# Minibinder mutations against a Mor transcription activator domain-containing protein from Lachnospiraceae

Target sequence: MDNLTRLDNLLDMDPLLLMEHLRKEVDLRFPDGIDTETGKMEAVQMLNKAAAYVCYFKEMETLARITKRDRKRQGCGKEEFDRILGVEEVMEAYKRIAEMHYDAITRMLYTKKLMLEETRMLGKTV

Starting binder sequence: SAEIKRKSLEIYAAQDLEAAKAQLAYIRENAPGTENGYLYEQLLKFLIRKLRRENGEPDPEYN

Predicted complex (target, then binder):
Amino acid sequence: MDNLTRLDNLLDMDPLLLMEHLRKEVDLRFPDGIDTETGKMEAVQMLNKAAAYVCYFKEMETLARITKRDRKRQGCGKEEFDRILGVEEVMEAYKRIAEMHYDAITRMLYTKKLMLEETRMLGKTV
Amino acid sequence: SAEIKRKSLEIYAAQDLEAAKAQLAYIRENAPGTENGYLYEQLLKFLIRKLRRENGEPDPEYN
Repeated sequence: MDNLTRLDNLLDMDPLLLMEHLRKEVDLRFPDGIDTETGKMEAVQMLNKAAAYVCYFKEMETLARITKRDRKRQGCGKEEFDRILGVEEVMEAYKRIAEMHYDAITRMLYTKKLMLEETRMLGKTV
Repeated sequence: SAEIKRKSLEIYAAQDLEAAKAQLAYIRENAPGTENGYLYEQLLKFLIRKLRRENGEPDPEYN
């Protein structure tokens, strides 16, 4: 199912119901730590998932914005316009939440990479 | 942040325009850049637009 079809299924939802629906479907967590191989693997999986959500919600926000403008040009009423605007804003909010997770996990992994590289370089000078 | 969710949902259920305005201002001042801040800001903006429309207030941005 493409994202335009997914958006069409969501456009009639009250923004509260949409937020509750997305909260149940969006699985964004922070890793407990990255010192173990299991913790590092979970962090990479969480990073990949966050990146996918950023792309998804960015596209959904964009499609909602385009749909809103197109329906206004076609003469939609103010209630429909405000509903689509609400959907657009919920998609933007989840995009920002996914970005927050992506940025935080990226910093954790990058810091760990720098620490491991420093240890390797110091070990070579022994 | 759980209190922002609880209070925002309470205001949404009550359909209370003045409470929604006050809660939106509270979120913008006290919880910018938080997950519940982002989410409930959008919910309250929608509620305010809905209640203003139901009260017959003009919207220059739409017109």

All structures and binding effects described here came from computational prediction, with no laboratory testing.

## Leu39Ile + Arg49Lys

Both mutations fell in the binder's helix 3, where Leu39 packed against target Met19, Tyr94 and Ile97, and Arg49 lay against target Asp82 and Leu85 while salt-bridging Glu89. The mutant ranked lower than the starting design, which remained the parent, the best design so far.

Ile39 kept leucine's partners, while Lys49 kept the bridge but left target Asp82. Binder Lys45 and Arg53 also lost contacts, though Glu41 and Gln42 gained polar ones. This mixed exchange offered no clear explanation.

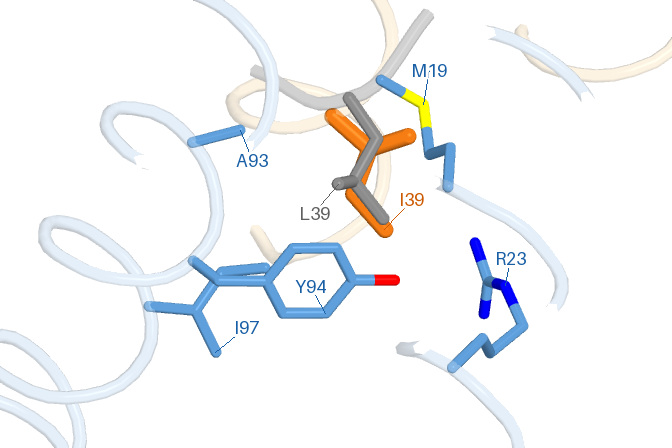
Leu39Ile near target Met19, Tyr94 and Ile97, with the old side chain gray, the new one orange and target residues blue. The close-ups each come from a single predicted structure, whose polar contacts are dashed; only those that persist from model to model count as bonds in the text.

## Phe46Trp + Arg53Glu + Glu61Phe

In helix 3, Phe46 rested on target Pro15, and Arg53 packed against target Lys78 and Glu79 and salt-bridged Asp82. Glu61, in the binder's tail loop, had no consistent partner. Together the mutations were predicted to be very harmful.

No reliable binding pose emerged. Placing a negative charge beside target Asp82 was a plausible cause, as was the added aromatic bulk.

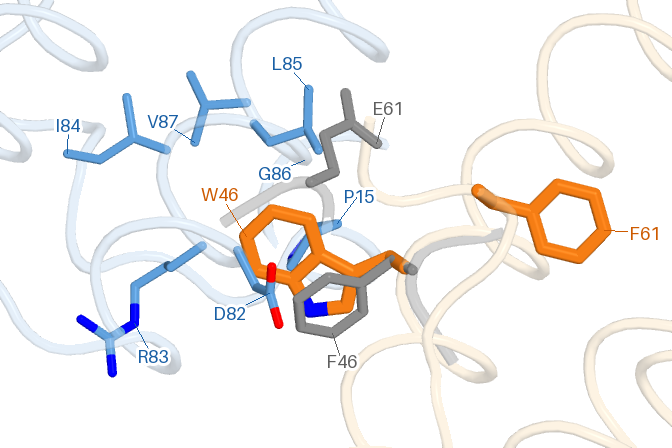
Phe46Trp and Glu61Phe, overlaid on the parent's pose, with target Pro15 and Asp82 through Val87.

## Tyr12Glu + Leu39Val + Lys45Arg

Tyr12, in helix 1, hydrogen-bonded to target Asp14 and leaned on Leu16. In helix 3, Leu39 occupied the target's Met19, Tyr94 and Ile97 patch, and Lys45 paired with target Glu89. This mutant underperformed badly in silico.

The model could not place it with confidence. Glu12 may have repelled target Asp14, and the shorter valine may have underfilled the hydrophobic patch.

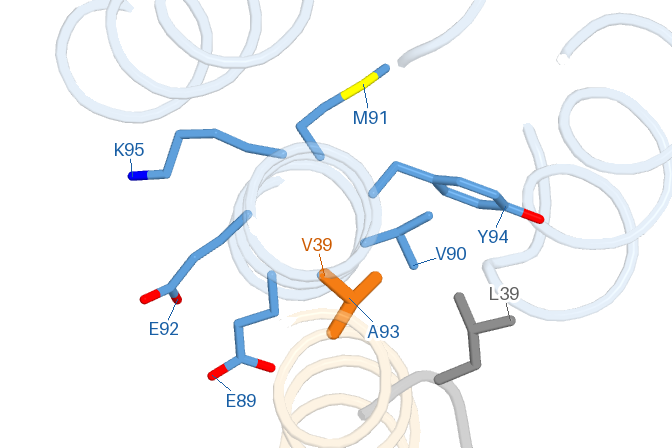
Leu39Val, overlaid on the parent's pose, with target Glu89 through Lys95.

## Tyr12Thr + Tyr38Leu

Two binder tyrosines were replaced: Tyr12, which touched target Asp14 and Leu16, and Tyr38 in helix 3, which lay across target Arg96 and Met100. The result ranked far lower than the parent.

Its pose was again uncertain. Sharing the loss of Tyr12 with the previous mutant made that ring a suspect, since threonine has much less reach, but neither mutation was tested alone.

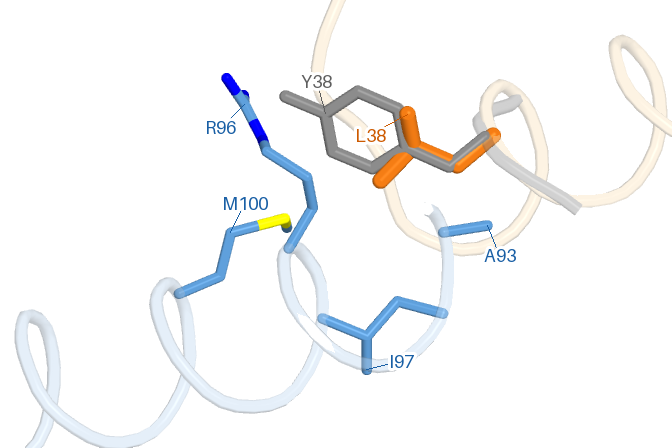
Tyr38Leu beside target Ala93, Arg96, Ile97 and Met100.

## Lys45Asn + Tyr62Trp

Lys45 formed a salt bridge from helix 3 to target Glu89. In the tail, Tyr62 packed on target Lys78 and Phe81 and made a backbone hydrogen bond with Lys72. The pair was predicted to be helpful, and this mutant became the parent.

Asn45 only grazed target Glu89. Trp62 retained tyrosine's contacts and also packed against target Lys72, Cys76 and Gly77, while binder Tyr38 gained target Ala93. The broader indole ring probably covered this target loop and its flanking helices more fully.

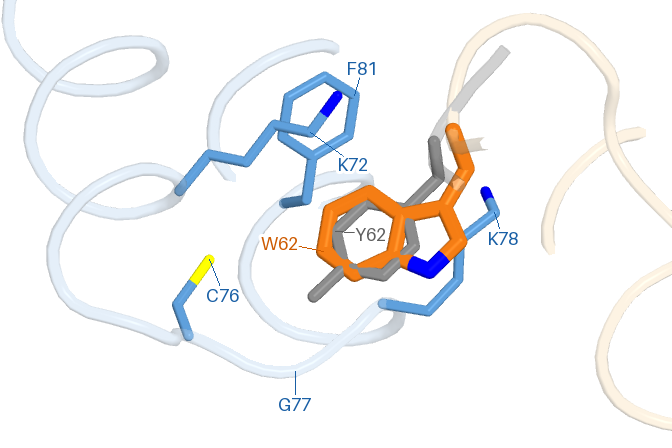
Tyr62Trp among target Lys72, Cys76, Gly77, Lys78 and Phe81.

## Phe46Trp + Asn63Asp

Phe46 sat against target Pro15, and the binder's last residue, Asn63, brushed target Lys72. In silico, this mutant underperformed the parent.

Trp46 reached further, to target Leu18, Arg83 and Gly86, while Asp63 held no lasting contact. However, binder Leu9, Tyr12 and Tyr38 lost interactions with target Leu16, Asp14 and Ala93, respectively. The larger ring may have gained its contacts by displacing the rest of the binder.

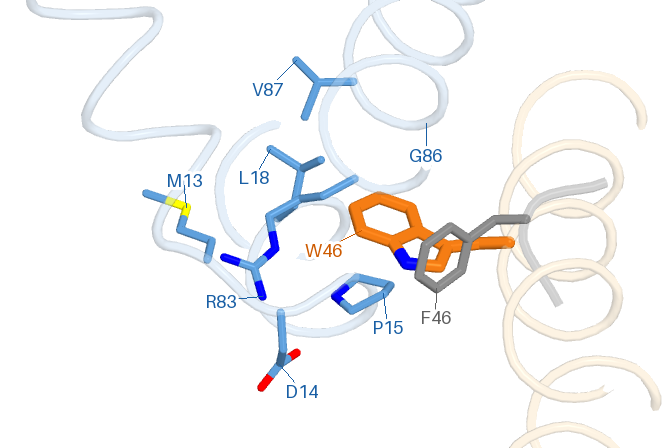
Phe46Trp with target Pro15, Leu18, Arg83 and Gly86.

## Asn45Lys + Asn63Asp

Asn45 in helix 3 and Asn63 in the tail made only glancing contact with target Glu89 and Lys72, respectively. Changing both was predicted to be harmless but brought no gain, so the parent was kept.

Lys45 restored the bridge to target Glu89, Asp63 had no partner, and binder Glu61 settled against target Leu85. Unless the effects cancelled, this suggested that Trp62 had driven the earlier gain, and that Trp46 had caused the previous mutant's drop.

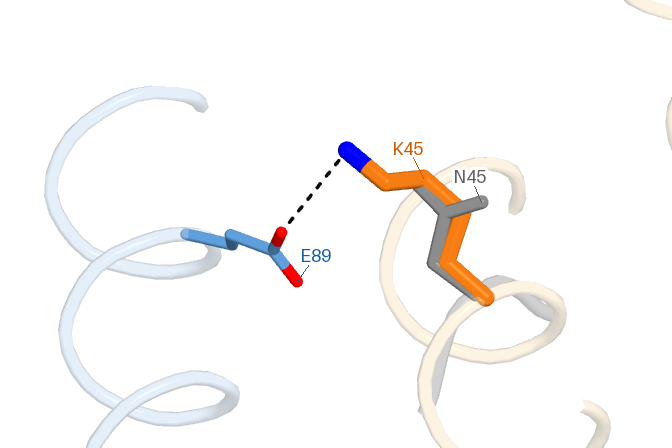
Asn45Lys next to target Glu89.

## Leu9Ile + Phe46Trp

Leu9 packed from helix 1 onto target Leu16, and Phe46 from helix 3 onto target Pro15. The double mutant ranked lower.

Ile9 preserved its contact, and Trp46 added target Gly86 and Val87. Binder Tyr38 traded target Ala93 for Met100, and binder Tyr40 gained a hydrogen bond to target Glu20. The contacts did not explain the drop, although the recurrence of Trp46 hinted at a size limit there.

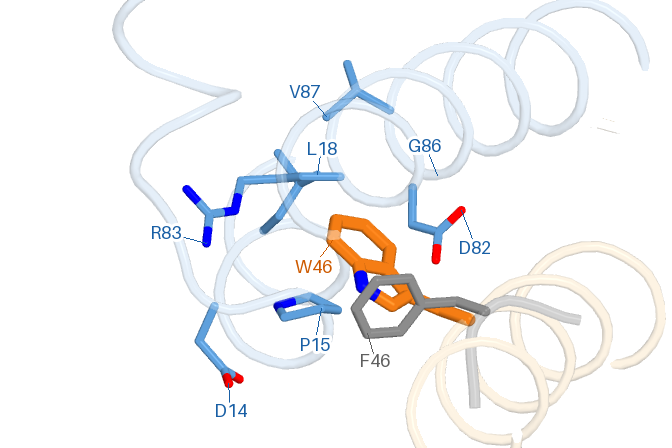
Phe46Trp with target Pro15, Gly86 and Val87.

## Gln42Asn + Phe46Trp

These residues lay a turn apart on helix 3, Gln42 against target Glu89 and Phe46 against target Pro15. The combination was predicted to be harmful.

Asn42 still touched target Glu89, and Trp46 spread to target Leu18, Arg83 and Gly86. Binder Tyr12 lost its hydrogen bond to target Asp14, and binder Leu39 came off target Met19. Once more, tryptophan appeared to disturb the fit elsewhere.

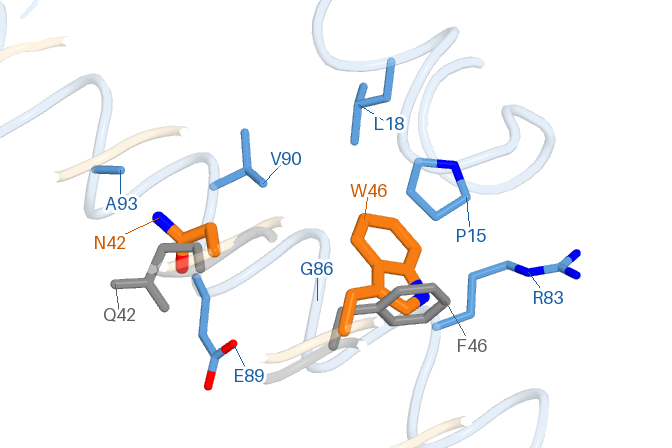
Phe46Trp and Gln42Asn near target Pro15, Leu18, Arg83, Gly86 and Glu89.

## Leu43Tyr + Arg53Glu

Leu43, midway along helix 3, nestled against target Pro15, Leu16 and Met19. Further along, Arg53 touched target Lys78 and Glu79 and bridged to Asp82. The mutant ranked far below the parent.

Tyr43 hydrogen-bonded to target Glu20 but gave up Pro15, and Glu53 faced target Asp82 with the same charge. Binder Leu9 and Tyr12 lost contacts too. Charge repulsion and an oversized ring could each have contributed.

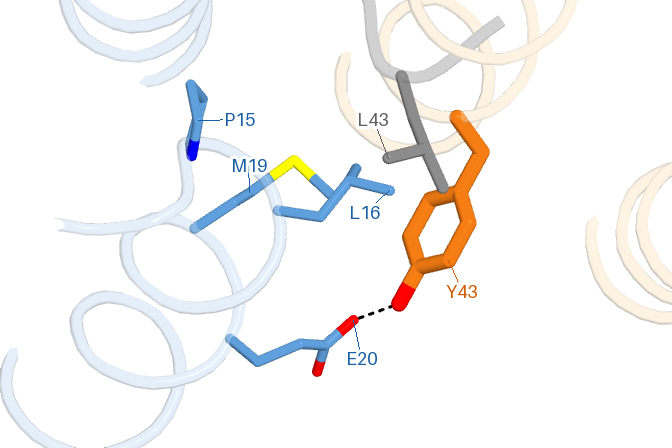
Leu43Tyr beside target Pro15, Leu16, Met19 and Glu20.

## Leu9Glu + Gly33Tyr

Leu9 touched target Leu16, while Gly33, in the loop before helix 3, scarcely reached target Met100. The mutant ranked about level with the parent and was not carried forward.

Glu9 still packed on target Leu16 but approached the like-charged Glu20, and Tyr33 added almost nothing. A new salt bridge from binder Lys5 to target Glu20 may have offset that repulsion and the lost hydrogen bond from binder Asn36 to target Arg23.

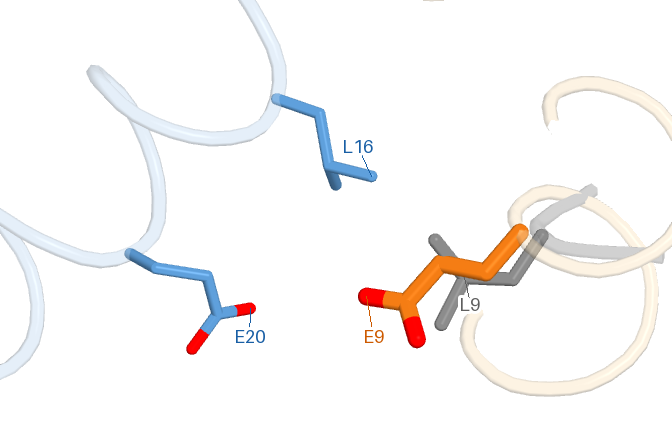
Leu9Glu near target Leu16 and Glu20.

## Gln42Asn + Glu61Asp + Asn63Asp

Gln42 rested on target Glu89, and the tail residues Glu61 and Asn63 both skimmed target Lys72. This triple mutant underperformed in silico.

Asn42 gained a hydrogen bond to the backbone of target Glu89, Asp61 packed on target Leu85, and Asp63 had no stable contact. Binder Trp62 lost target Cys76, so the altered tail may have seated the tryptophan less well.

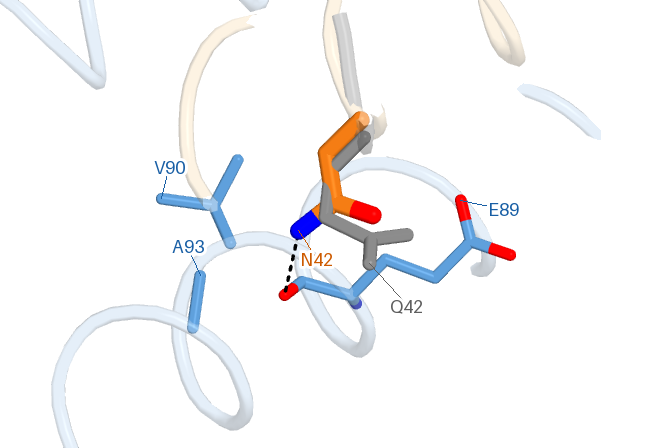
Gln42Asn with target Glu89, Val90 and Ala93.

## Asn36Glu + Leu43Phe

Early in helix 3, Asn36 hydrogen-bonded to target Arg23, while Leu43 fitted against target Pro15, Leu16 and Met19. These mutations were predicted to be strongly harmful.

Glu36 formed a salt bridge with target Arg23, but Phe43 retained only target Leu16. As with Tyr43, binder Leu9, Tyr12 and Tyr38 lost contacts, suggesting that a rigid ring fitted poorly in the space that suited leucine.

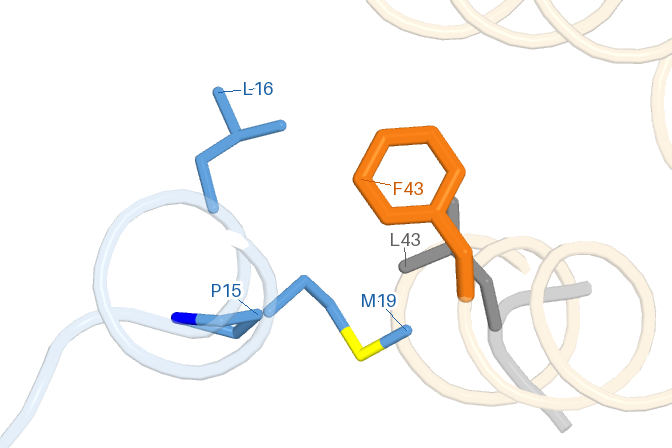
Leu43Phe against target Pro15, Leu16 and Met19.

## Arg49Gly + Arg53Lys

These helix 3 arginines faced an acidic stretch of the target. Arg49 bridged to its Glu89 and packed on Asp82 and Leu85, while Arg53 bridged to Asp82 and touched Lys78 and Glu79. The mutant ranked much lower.

No dependable pose was found. Glycine removed a whole side chain and may have destabilized the helix, while lysine kept the charge but lacked arginine's broad hydrogen-bonding group.

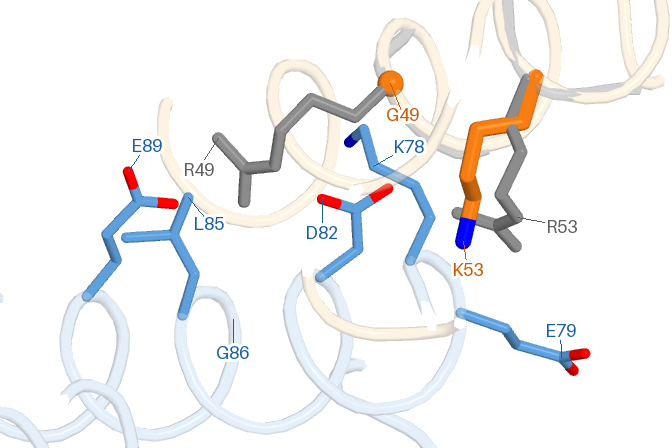
Arg49Gly and Arg53Lys, overlaid on the parent's pose, with target Lys78, Glu79, Asp82, Leu85 and Glu89.

## Lys5Arg + Tyr38Leu + Gln42Asn

Lys5, in helix 1, sat near the like-charged target Arg23. Tyr38 covered target Ala93, Arg96 and Ile97, and Gln42 touched target Glu89. The mutant outperformed the parent in silico and replaced it.

Arg5 stayed near target Arg23 but bridged to Glu20, and Leu38 packed on target Arg96, Ile97 and Met100. Asn42 hydrogen-bonded to target Glu89, Glu92 and Arg96 and packed on Ala93. Binder Tyr40 and Glu41 also gained polar contacts, while Arg49 lost its bridge to target Glu89.

The smaller residues may have let helix 3 settle more snugly. Both Leu38 and Asn42 had appeared in lower-ranked mutants, so the benefit could not be assigned to one mutation.

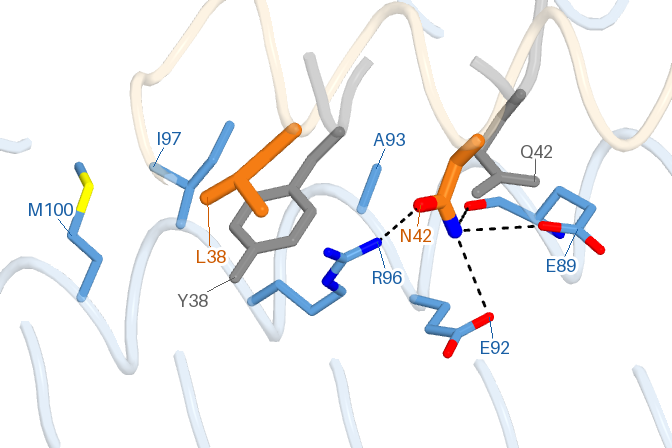
Gln42Asn and Tyr38Leu along target Glu89, Glu92, Ala93, Arg96, Ile97 and Met100.

## Leu39Arg + Lys50Arg

In helix 3, Leu39 filled the patch formed by target Met19, Tyr94 and Ile97, and Lys50 lay against target Asp82. The predicted effect was very harmful.

Arg50 kept lysine's contact. Arg39 kept leucine's partners and hydrogen-bonded to target Tyr94, but also pressed against target Arg23, which lost its hydrogen bonds to binder Asn36 and Tyr40. A positive charge in a hydrophobic site beside another arginine was the likelier problem.

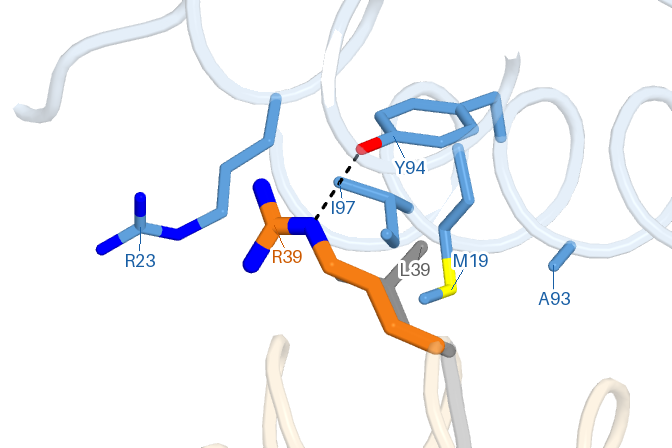
Leu39Arg among target Met19, Arg23, Ala93, Tyr94 and Ile97.

## Glu41Phe + Asn45Arg

Glu41 salt-bridged target Arg96, and Asn45, a turn further along helix 3, hardly touched target Glu89. This mutant ranked higher and became the parent.

Phe41 had no persistent target contact, whereas Arg45 bridged to both target Glu89 and Glu92. Binder Asn42 lost its bonds to target Glu92 and Arg96, and binder Leu38 left target Met100. Arginine's ability to span neighboring carboxylates, which Lys45 had not done, may explain the gain, though a contribution from Phe41 could not be excluded.

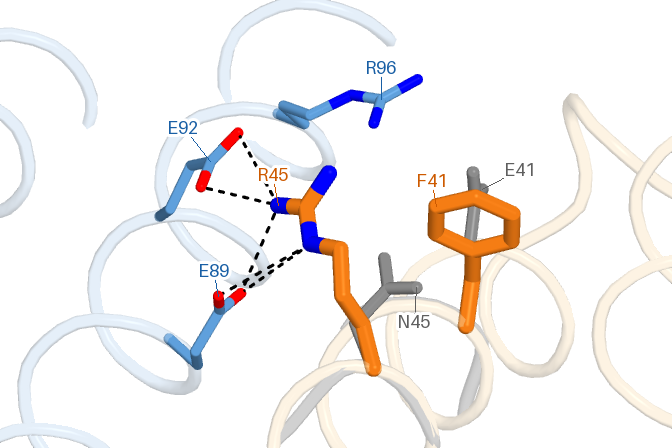
Asn45Arg and Glu41Phe near target Glu89, Glu92 and Arg96.

## Tyr40Gly + Arg53Val

On helix 3, Tyr40 packed against target Met19 and hydrogen-bonded to Glu20, while Arg53 lay on target Phe81 and bridged to Asp82. The mutant fell far short of the parent in silico.

Neither replacement kept a regular contact, and binder Asn36 and Asn42 lost hydrogen bonds as well. New packing by helix 1 apparently could not compensate for weakening two separate parts of the interface.

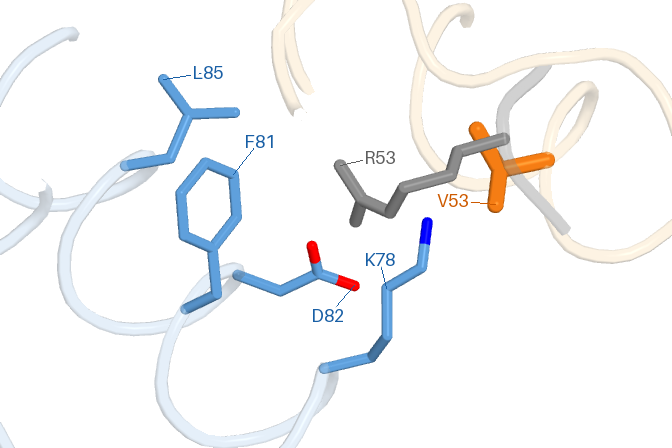
Arg53Val facing target Lys78, Phe81, Asp82 and Leu85.

## Leu43Met + Arg49Tyr

Leu43 contacted target Pro15, Leu16 and Met19, and Arg49 packed on target Leu85 near the like-charged Lys68. Replacing both was predicted to be severely harmful.

The mutant could not be positioned reliably, leaving no contacts to explain the result. Flexible methionine may have lacked leucine's branched fit, or tyrosine may have suited this largely acidic surface poorly.

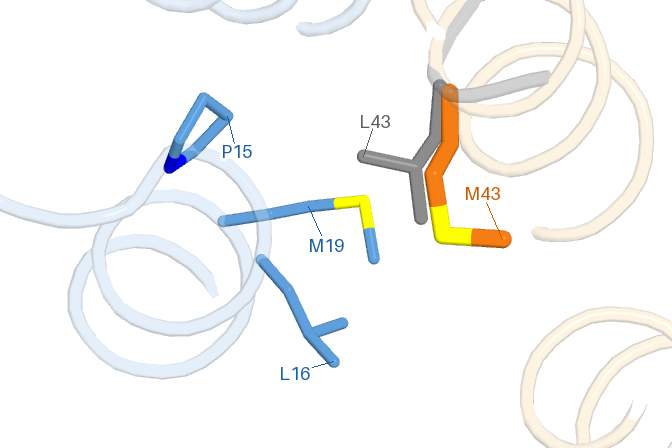
Leu43Met, overlaid on the parent's pose, with target Pro15, Leu16 and Met19.

## Final design and target preferences

The best design carried Lys5Arg + Tyr38Leu + Glu41Phe + Gln42Asn + Lys45Arg + Tyr62Trp. It ranked far higher than the starting design, with a confidently predicted interface.

Final binder sequence: SAEIRRKSLEIYAAQDLEAAKAQLAYIRENAPGTENGLLYFNLLRFLIRKLRRENGEPDPEWN

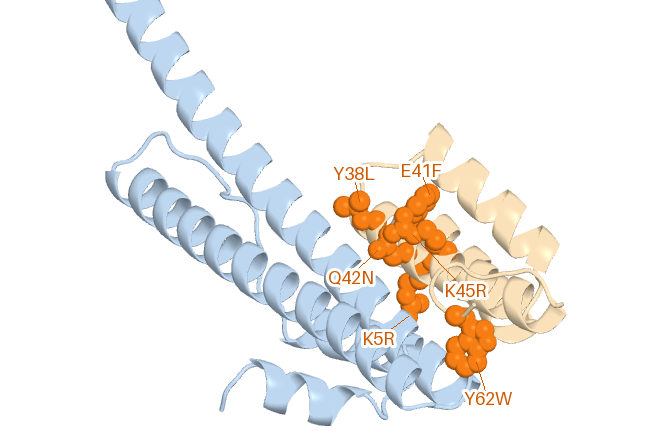
The final complex, with the target pale blue, the binder pale orange and side chains that differ from the start as orange spheres.

The predictions favored a closely fitted hydrophobic center on binder helix 3: Leu39 against target Met19, Tyr94 and Ile97, Leu43 against target Pro15, Leu16 and Met19, and Phe46 between target Pro15 and Gly86. Binder Tyr12 and Tyr40 flanked it, on target Leu16 and Met19. A larger ring was favored in the tail, where Trp62 covered target Lys72, Cys76 through Lys78, and Phe81.

Around that center, the predictions favored arginines facing the target's acids: binder Arg45 for Glu89 and Glu92, Arg53 for Asp82, and Arg5 for Glu20. Compact Leu38 and hydrogen-bonding Asn42 suited the target helix running from Glu89 to Ile97, at least in combination with Arg5. Binder positions 9, 33 and 63 appeared more tolerant.

Because every mutant combined mutations, the features to avoid were inferred from patterns. In the binder, the predictions disfavored tryptophan at 46, aromatic rings at 43, positive charge at 39, negative charge at 53, glycine at 40 or 49, and replacing Tyr12, Leu39 or Arg49.